The target was an SH3 domain protein from Anaerococcus, and the binder was a nanobody; residues are numbered sequentially along each chain.

Target sequence: MDIKIRQRTYRDEDNSFSPQLSYLIIEDTKMYSDKDKKSAVDNLDKGSIVKMIDPSDKDFALVDYNGNIGFVEKDVLKDF

Starting binder sequence: QVQLQESGGGLVQAGGSLRLSCAASGRTFSIESVGWFRQAPGKEREFVAAISLNNGRTYDADSVKGRFAISRDNAKNTVYLQMNSLKPEDTAVYYCAAWTFRRTGGGYVNSSYWGQGTQVTVSS

A model of the two together, with the target as the first chain:
């Protein structure tokens, strides 16, 4: 369920969620309008940096890429 | 920098409605997205809803879908969370947050701003 954490710790009770952490897109992927691979609305290139909004779903993270909000598959996100 | 001020919280009976406001000031032109989060006592802060200020698209957490709606006013300096059909489990401190993205020569910028929170209490 969670995104791998490296630059900061989530392990305190009042900071268990850090929506402003940035993540690297590690391979070309799609941005989706829903948690459904049939809902692709944009493309994201490998090397893109996104900001985490909601990591709670097991397969998809809601992220901000330059003001575009959408879901990306968690498998393509890496902390750095 | 950006300052965010929440308002509109309070005590309401189950089934009732509230509208929260998040007023932004400062360098508001740098804000690309705004979101609402909530934290109940003893729980982790959770995502509630977000809106892109670039295209107006909104996203709601499953727990509030169909009951809450995020929106913005025409001036783009205030974002709202309309909360309908409130349940006791919606009781929490509600925070607004703003995402800004600025490139540096070194890569990413961690640019986030939070309000101080507004208490919503839903009685059964």
């Amino acid at each position: 369920m969670d995104i791998k954490i490296r630059q900061r710790t989530y392990r305190d009770e009042d900071n268990s969620f850090s929506p402003q952490l940035s993540y690297l897109i590690i391979e070309d992927t799609k941005m989706y309008s829903d948690k459904d691979k049939k809902s692709a609305v944009d493309n994201l290139d490998k090397g893109s940096i996104v900001k985490m909004i909601d990591p709670s779903d097991k397969d998809f993270a809601l992220v901000d890429y330059n003001g575009n909000i959408g879901f990306v598959e968690k498998d393509v996100l890496k902390d750095f | 920098q950006v300052q965010l001020q929440e308002s509109g919280g309070g005590l309401v009976q189950a089934g009732g409605s509230l509208r929260l406001s998040c007023a932004a000031s400062g360098r508001t032109f740098s804000i690309e997205s705004v979101g609402w989060f909530r934290q109940a006592p003893g729980k982790e802060r959770e995502f509630v809803a977000a809106i892109s200020l670039n295209n107006g698209r909104t996203y709601d957490a499953d727990s509030v879908k169909g009951r809450f709606a995020i929106s913005r006013d025409n001036a783009k300096n205030t974002v709202y969370l309309q909360m309908n059909s409130l349940k006791p489990e919606d009781t929490a401190v509600y925070y607004c947050a703003a995402w800004t993205f600025r490139r540096t020569g070194g890569g990413y910028v961690n640019s986030s701003y939070w309000g101080q929170g507004t208490q919503v209490t839903v009685s059964s």

Every structure and effect described here was computed by a structure prediction model, and no binding was measured.

Trial 1 tested S33L/Y108T. Ser33, in CDR1 of the binder, had hydrogen-bonded to target Asp64 and rested against Ile69, while Tyr108, in CDR3, had no lasting contact with the target. The pair was computed to be unfavorable, and the working design stayed unchanged. The model did not settle on a reliable placement, so no new contacts can be described. Leucine cannot replace serine's side-chain hydrogen bond, which may have contributed, although the effect of Y108T was not separated.

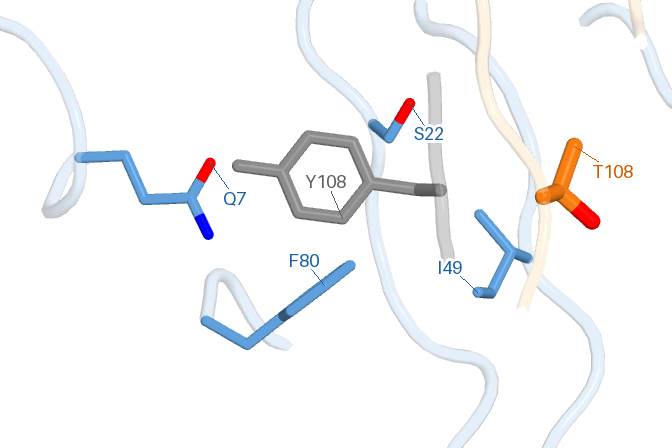
Close-up of Y108T near target residues Gln7, Ser22, Ile49 and Phe80, with the variant laid onto the earlier pose; the old side chain is gray, the new one orange and the target's residues blue. Each close-up shows one of several predicted models, with close polar atoms joined by dashes; only those that persist from model to model count as bonds in the text.

Trial 2 combined Y59W/T100L/V109M. Tyr59, in CDR2, lay against target Ser33, Leu62, Ile69, Gly70 and Phe71, and its side chain hydrogen-bonded to the backbone of Ile69. In CDR3, the backbone of Thr100 hydrogen-bonded to Lys51, and Val109 had no steady contact. Together the three substitutions were computed to be unfavorable and were dropped. The variant's placement was again too uncertain to read. Tryptophan is bulkier than tyrosine and may have fitted this site poorly, but the other two changes could also have mattered.

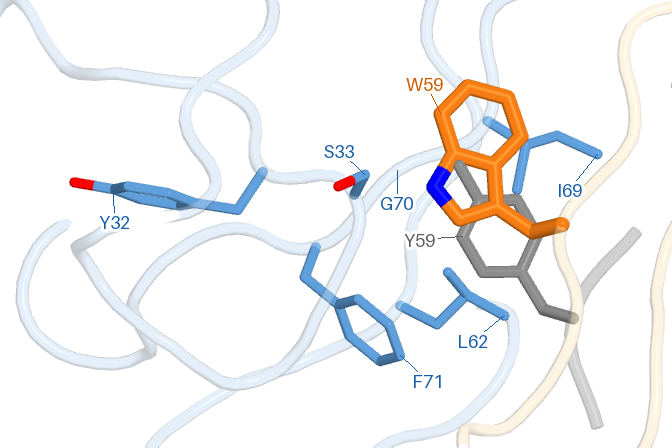
Close-up of Y59W with target residues Tyr32, Ser33, Leu62, Ile69, Gly70 and Phe71.

Trial 3 made two changes in CDR3, T104S/S111N. Thr104 had no steady contact with the target, and Ser111 only grazed Gln20 and Lys51. This pair was computed to be favorable, and both substitutions entered the working design. Neither new residue held a steady contact of its own. The binder shifted, however, and its unchanged Asn110 now hydrogen-bonded to the backbone of Gln20 and lay against Leu21. Those gains may account for the improvement, but the trial does not show which substitution brought them about.

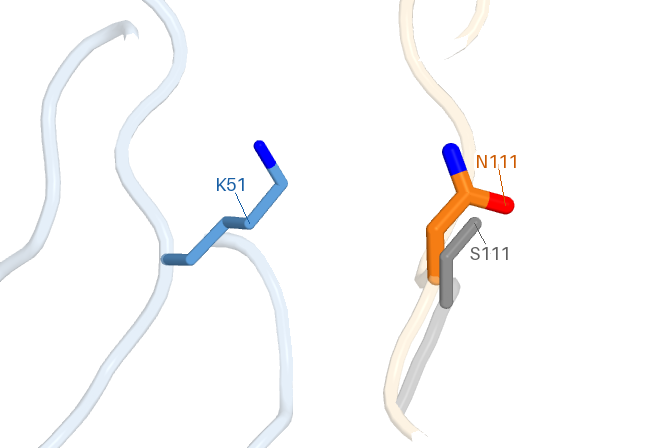
Close-up of S111N with target residue Lys51.

Trial 4 returned to Tyr59 with Y59L/T100H. In the working design, Tyr59 covered target Leu62, Ile69 and Phe71 and kept its hydrogen bond to the backbone of Ile69; Thr100 made only slight contact with Lys51. The combination was computed to be unfavorable, so both original residues were retained. No trustworthy pose emerged. Leucine is nonpolar like much of this surface, but it lacks tyrosine's ring and hydroxyl, a plausible reason for the loss.

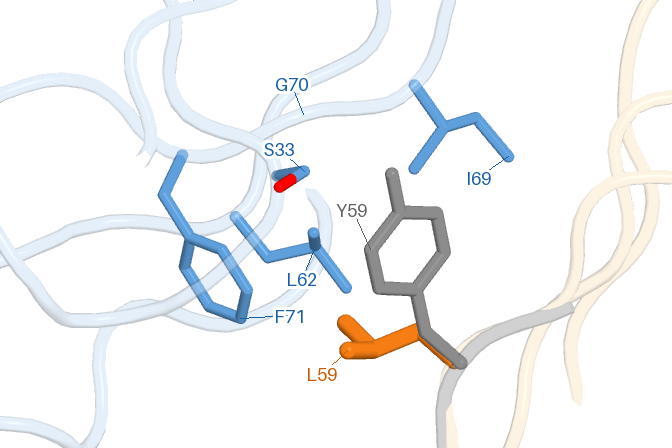
Close-up of Y59L with target residues Ser33, Leu62, Ile69, Gly70 and Phe71, the variant laid onto the earlier pose.

Trial 5 paired N54H with W99K. The side chain of Asn54, in CDR2, hydrogen-bonded to the backbone of target Asn66, and the residue lay against Gly67. Trp99, in CDR3, packed against Gln20, Lys51 and Ile53, with hydrogen bonds to Gln20 and to the backbone of Met52. N54H/W99K was computed to be strongly unfavorable and was not kept. The new contacts could not be resolved. Lysine gives up tryptophan's broad aromatic surface and brings a positive charge toward Lys51, which probably suited the site badly; the share due to N54H is unknown.

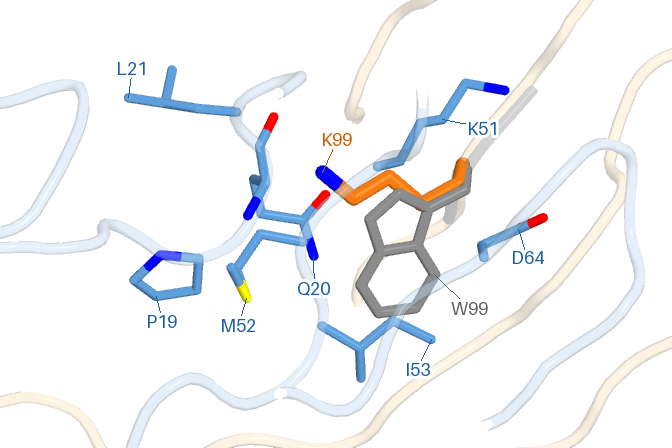
Close-up of W99K with target residues Pro19, Gln20, Leu21, Lys51, Met52, Ile53 and Asp64, the variant laid onto the earlier pose.

Trial 6 introduced E32I/S112H. Glu32, in CDR1, formed a salt bridge with target Lys51 but also sat close to the like-charged Asp64; it touched Asn66 and Gly67 as well. Ser112, in CDR3, rested on Gln20. The pair was computed to be unfavorable, and the working design did not change. With no dependable pose, the cause remains open. One possibility is that isoleucine had no polar group to offer this largely polar patch.

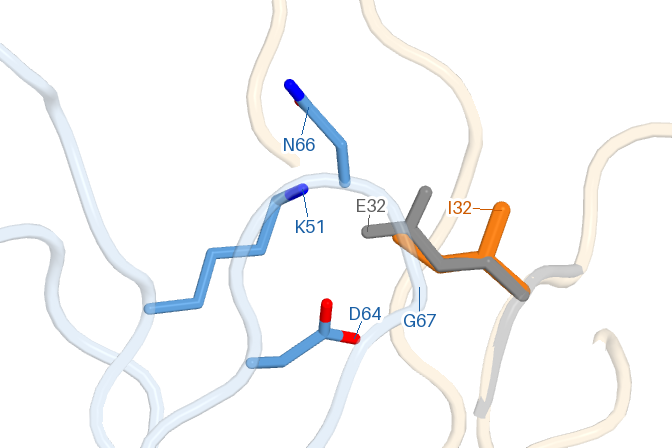
Close-up of E32I with target residues Lys51, Asp64, Asn66 and Gly67, the variant laid onto the earlier pose.

Trial 7 changed two CDR2 residues, N54S/Y59I. Asn54 still hydrogen-bonded to the backbone of Asn66 and lay against Gly67, and Tyr59 still covered Leu62, Ile69 and Phe71 while hydrogen-bonding to the backbone of Ile69. A strongly unfavorable effect was computed, and neither change was carried forward. The variant had no well-defined placement. Isoleucine lacks the aromatic ring and hydroxyl of tyrosine, which may explain part of the loss, though N54S could have added to it.

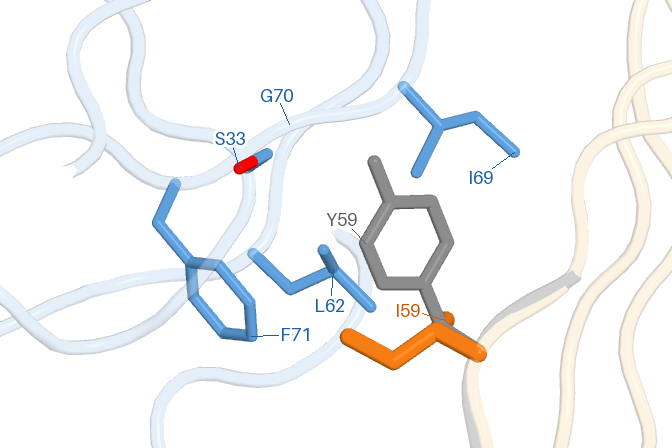
Close-up of Y59I with target residues Ser33, Leu62, Ile69, Gly70 and Phe71, the variant laid onto the earlier pose.

Trial 8 joined E32R/F101Y/S112E. Glu32 retained its salt bridge with Lys51 and its unfavorable closeness to Asp64, Phe101 had no steady contact, and Ser112 lay against Gln20. The set was computed to be favorable, and all three substitutions were carried forward. Arg32 now rested on Asn66 and Gly67, Tyr101 lay against Asn66, and Glu112 touched Gln20 and hydrogen-bonded to it through its own backbone. The pose shifted, costing Trp99 its packing on Gln20 and Asn110 its contacts with Gln20 and Leu21. Removing a negative charge from beside Asp64 may have helped, but the three contributions were not separated.

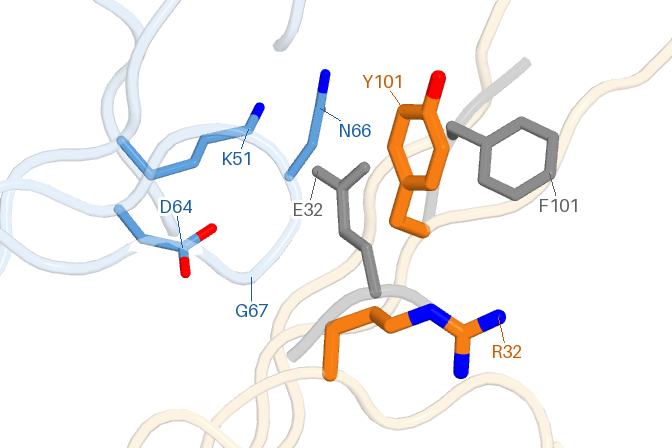
Close-up of E32R and F101Y with target residues Lys51, Asp64, Asn66 and Gly67.

Trial 9 tried I51N/G107N. Ile51, in CDR2, made slight contact with target Ile69, and Gly107, in CDR3, made slight contact with Asp2. The pair was computed to be unfavorable, leaving the working design as it was. Asn51 still brushed Ile69, whereas Asn107 had no steady contact, and the pose shifted. These small contact changes do not explain the result.

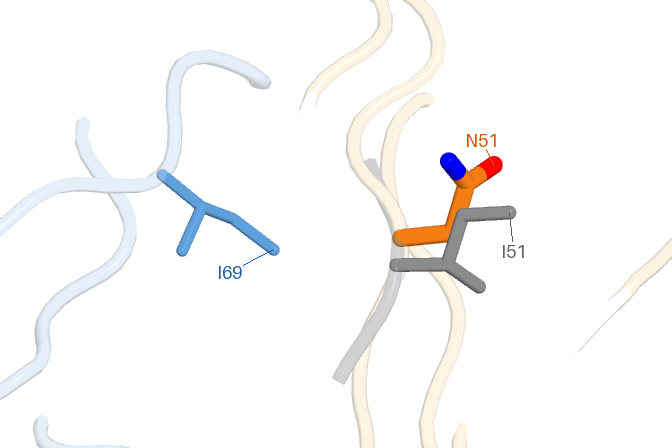
Close-up of I51N with target residue Ile69.

Trial 10 combined G107Y/E112S. Gly107 brushed Asp2, while Glu112 lay against Gln20 and formed a backbone hydrogen bond to it. These substitutions were computed to be strongly unfavorable and were discarded. Tyr107 gained no steady contact despite its size, and Ser112 only skimmed Gln20 and Lys51 in a shifted pose. Serine's shorter, uncharged side chain may have given up useful contact, but G107Y may also have done harm.

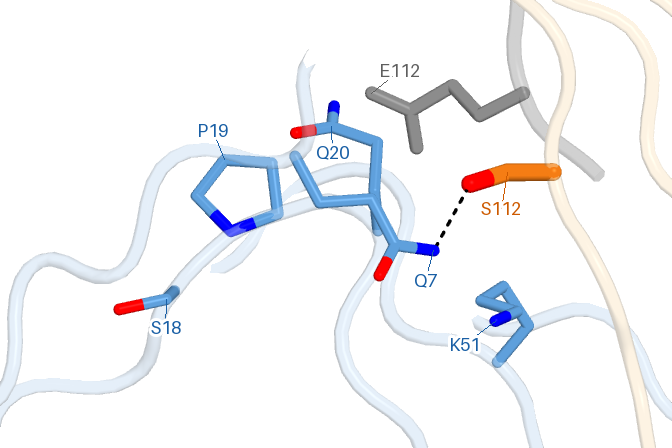
Close-up of E112S with target residues Gln7, Ser18, Pro19, Gln20 and Lys51.

Trial 11 tested I51T/G105T. Ile51 touched Ile69 only lightly, as Gly105, in CDR3, did Asp2. The pair was computed to be neither favorable nor unfavorable, and the working design was kept. Thr51 still grazed Ile69, Thr105 had no steady contact, and the pose shifted. Such weak starting contacts are consistent with the small effect, although opposing effects could have cancelled.

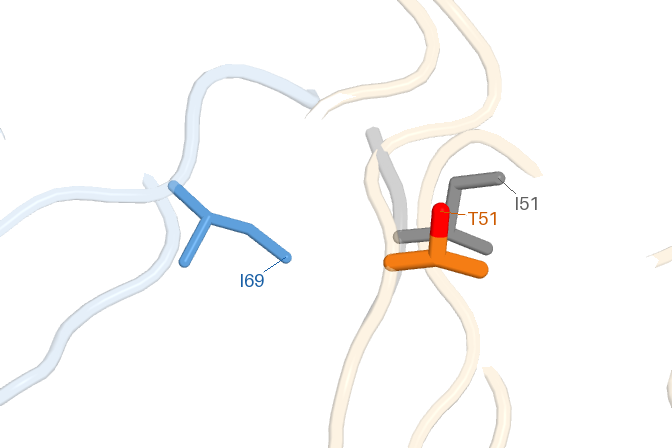
Close-up of I51T with target residue Ile69.

Trial 12 paired R32L with G107Y. Arg32 lay against target Asn66 and Gly67, and Gly107 made slight contact with Asp2. The result was computed to be strongly unfavorable, so neither substitution was kept. Leu32 still touched Asn66 and Gly67, while Tyr107 found no steady partner and the pose shifted. Contact alone therefore does not explain the loss at position 32; the missing positive charge is one possible cause, and G107Y is another candidate.

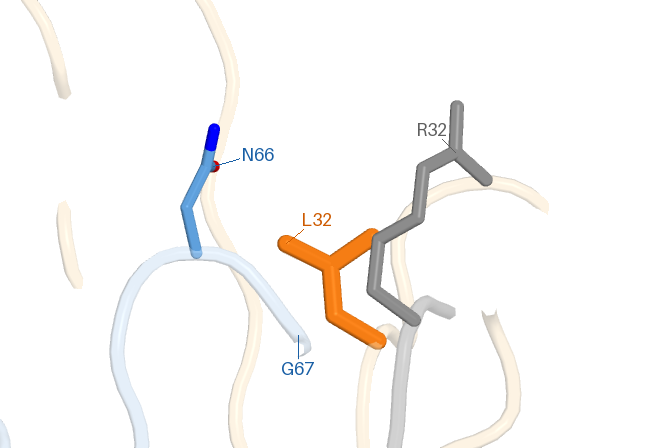
Close-up of R32L with target residues Asn66 and Gly67.

Trial 13 brought together I51F/E112S. Ile51 brushed Ile69, and Glu112 rested on Gln20 with its backbone hydrogen bond in place. The combination was computed to be strongly unfavorable and went no further. Phe51 gained nothing beyond the same slight touch on Ile69, and Ser112 only skimmed Gln20 and Lys51 after a shift in pose. The reduced contact at position 112 is again a plausible contributor, but I51F was changed at the same time.

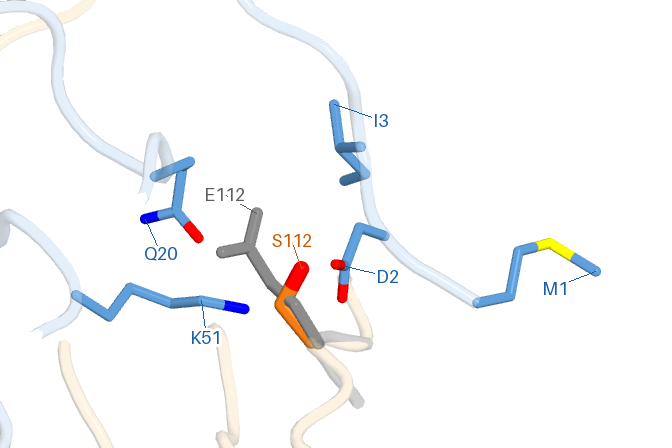
Close-up of E112S with target residues Met1, Asp2, Ile3, Gln20 and Lys51, the old binder laid onto the new pose.

Trial 14 made S52I/T100V. The side chain of Ser52, in CDR2, hydrogen-bonded to the backbone of target Gly67, and the residue packed against Ile69; Thr100 had no steady contact. This pair was computed to be strongly favorable, and both substitutions joined the working design. Ile52 stayed against Ile69, and Val100 lightly touched Asn66 and Gly67. In the shifted pose, Trp99 also reached Ile69, the backbone of Arg102 hydrogen-bonded to Asn66, and Ser33 exchanged its hydrogen bond to Asp64 for one to the backbone of Gly67. Asn54 lost its contacts with Asn66 and Gly67. A better nonpolar match at Ile69 is the likeliest reason, with the share of T100V unresolved.

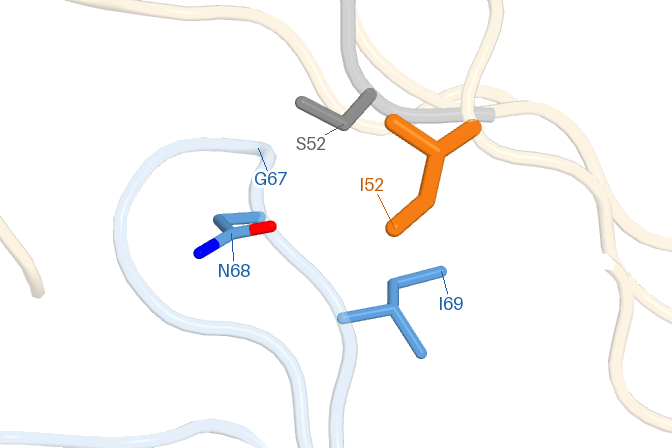
Close-up of S52I with target residues Gly67, Asn68 and Ile69.

Trial 15 combined Y59I/Y108M/E112Q. Tyr59 contacted Ser33, Leu62, Ile69, Gly70 and Phe71 and hydrogen-bonded to the backbone of Ile69. Tyr108 brushed Tyr10 and Ile49, and Glu112 now lay against Lys51. The set was computed to be strongly unfavorable and was dropped. Ile59 kept Leu62, Ile69 and Phe71 but not the hydrogen bond, Met108 packed against Ile49, and Gln112 had no steady contact. The gain at Ile49 evidently did not offset the rest, and losing tyrosine's hydrogen bond may have been part of the cost.

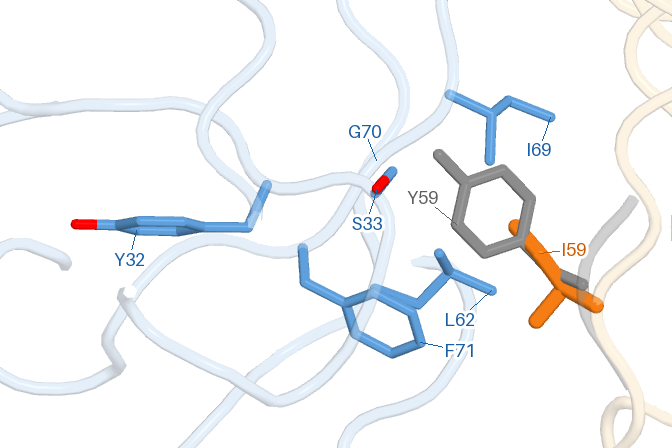
Close-up of Y59I with target residues Tyr32, Ser33, Leu62, Ile69, Gly70 and Phe71.

Trial 16 tested R32Y/Y108D. Arg32 rested on Gly67 and Asn68, and Tyr108 made slight contact with Tyr10 and Ile49. The two substitutions were computed to be strongly unfavorable, so Arg32 and Tyr108 remained. The binder adopted a different pose in which neither Tyr32 nor Asp108 held a steady contact. Loss of arginine's positive charge may have contributed, but the wholesale change in placement prevents a finer explanation.

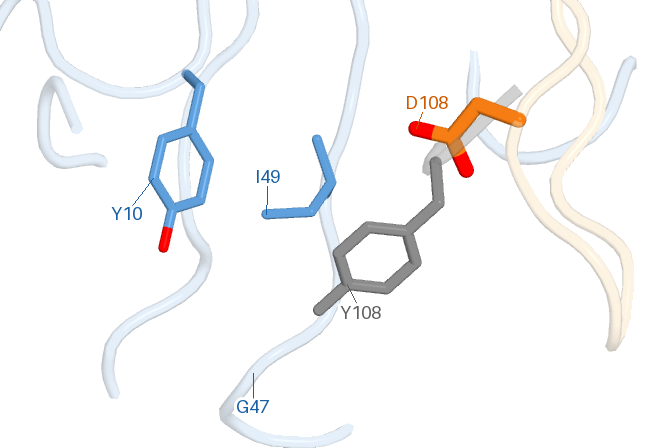
Close-up of Y108D with target residues Tyr10, Gly47 and Ile49.

Trial 17 replaced two aromatic residues, Y59N/W99Y. Tyr59 kept its broad contact around Leu62, Ile69 and Phe71 and its hydrogen bond to the backbone of Ile69, while Trp99 lay against Ile53, Asp64 and Ile69. A strongly unfavorable effect was computed, and both residues were retained. The variant could not be placed reliably. Asparagine is small and polar for this nonpolar surface, and tyrosine offers less aromatic area than tryptophan; either loss could have contributed.

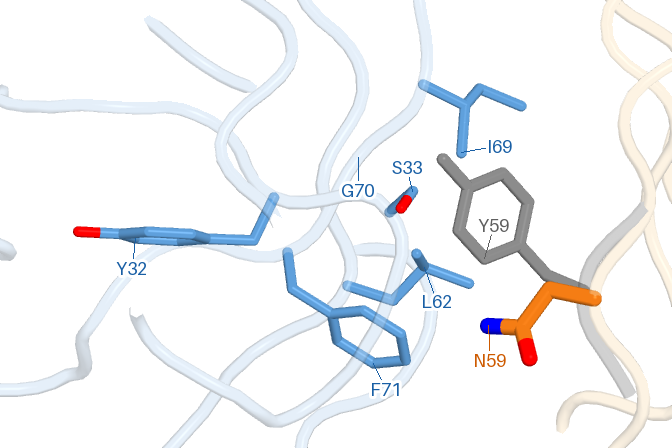
Close-up of Y59N with target residues Tyr32, Ser33, Leu62, Ile69, Gly70 and Phe71, the variant laid onto the earlier pose.

Trial 18 made R57T/G107D/N110P. Arg57, in CDR2, packed against target Val41, Gly107 brushed Ile49, and Asn110, in CDR3, lay against Asp12 and hydrogen-bonded to Lys51. Together the changes were computed to be strongly unfavorable, and none was adopted. The prediction gave no firm pose. Proline's side chain cannot form a hydrogen bond such as asparagine's to Lys51, a possible cause among the three changes.

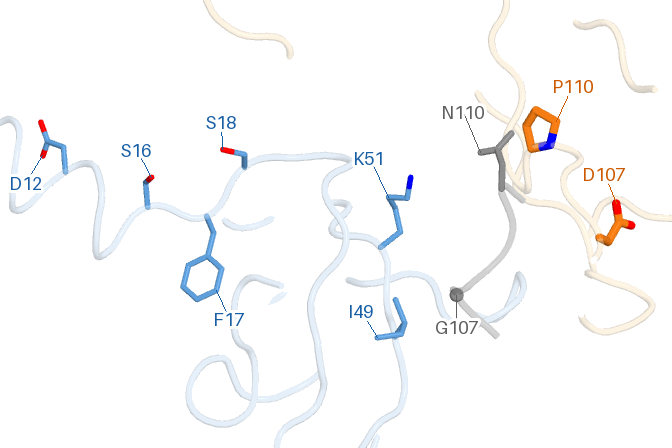
Close-up of N110P and G107D with target residues Asp12, Ser16, Phe17, Ser18, Ile49 and Lys51.

Trial 19 combined I52V/N111Y. Ile52 lay against Ile69, and Asn111 hydrogen-bonded to target Asp64. The pair was computed to be strongly unfavorable, and the working design stood. Val52 still rested on Ile69, but Tyr111 had no steady contact, and the shifted pose lost the backbone hydrogen bond from Arg102 to Asn66. The loss of Asn111's link to Asp64 is the clearer candidate, although I52V was not tested alone.

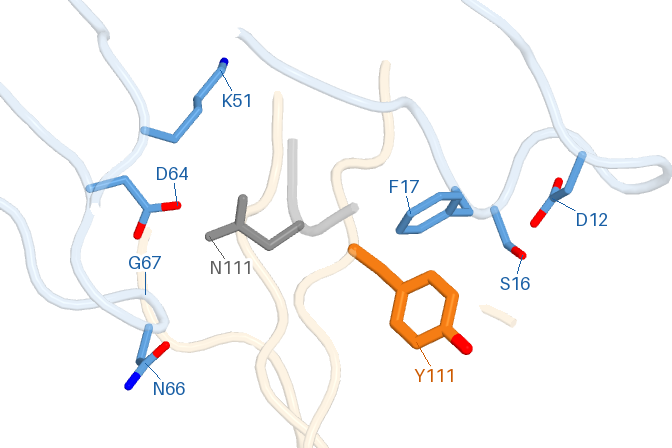
Close-up of N111Y with target residues Asp12, Ser16, Phe17, Lys51, Asp64, Asn66 and Gly67.

The best design overall was therefore the one reached in trial 14, carrying E32R/S52I/T100V/F101Y/T104S/S111N/S112E. Relative to the start, it was computed to be strongly favorable, with a confidently predicted interface.

Final binder sequence: QVQLQESGGGLVQAGGSLRLSCAASGRTFSIRSVGWFRQAPGKEREFVAAIILNNGRTYDADSVKGRFAISRDNAKNTVYLQMNSLKPEDTAVYYCAAWVYRRSGGGYVNNEYWGQGTQVTVSS

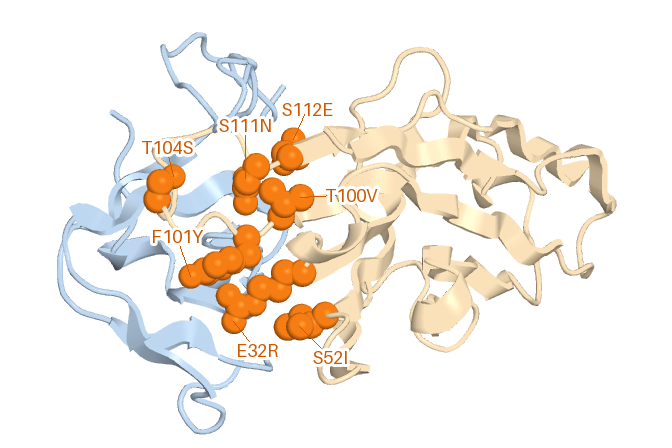
The whole final complex, with the target in pale blue, the binder in pale orange and the side chains that differ from the start as orange spheres.

For this target, the predictions favor a nonpolar and aromatic core surrounded by selected polar contacts. Tyr59 belongs over Leu62, Ile69 and Phe71, where its ring and its hydrogen bond to the backbone of Ile69 work together; tryptophan, leucine, isoleucine and asparagine all appeared in unfavorable combinations. Trp99 supplies aromatic surface against Ile53 and Ile69, and lysine or tyrosine there accompanied large losses. Ile52 adds a nonpolar contact with Ile69. Valine kept that contact, so its part in the unfavorable result remains uncertain.

Around this core, the predictions favor arginine at position 32, near Asn68 and Gly67, over the glutamate, isoleucine, leucine and tyrosine tried there. A small, hydrogen-bonding serine suits position 33. Asn110 and Asn111 are best retained for their hydrogen bonds to Lys51 and Asp64, and glutamate at position 112 suits the neighborhood of Lys51 better than the serine or glutamine tested later. Most of these comparisons involved simultaneous changes, so the preferences are stronger as patterns than as single-residue effects.

What to avoid follows from the same evidence: trimming the aromatic residues at 59 and 99, placing a positive charge at 99, and giving up the polar side chains at 110 and 111. Replacing Gly107 with asparagine, tyrosine or aspartate never accompanied an improvement, so glycine is the cautious choice. Position 51 touches the target only lightly and offers little evident opportunity.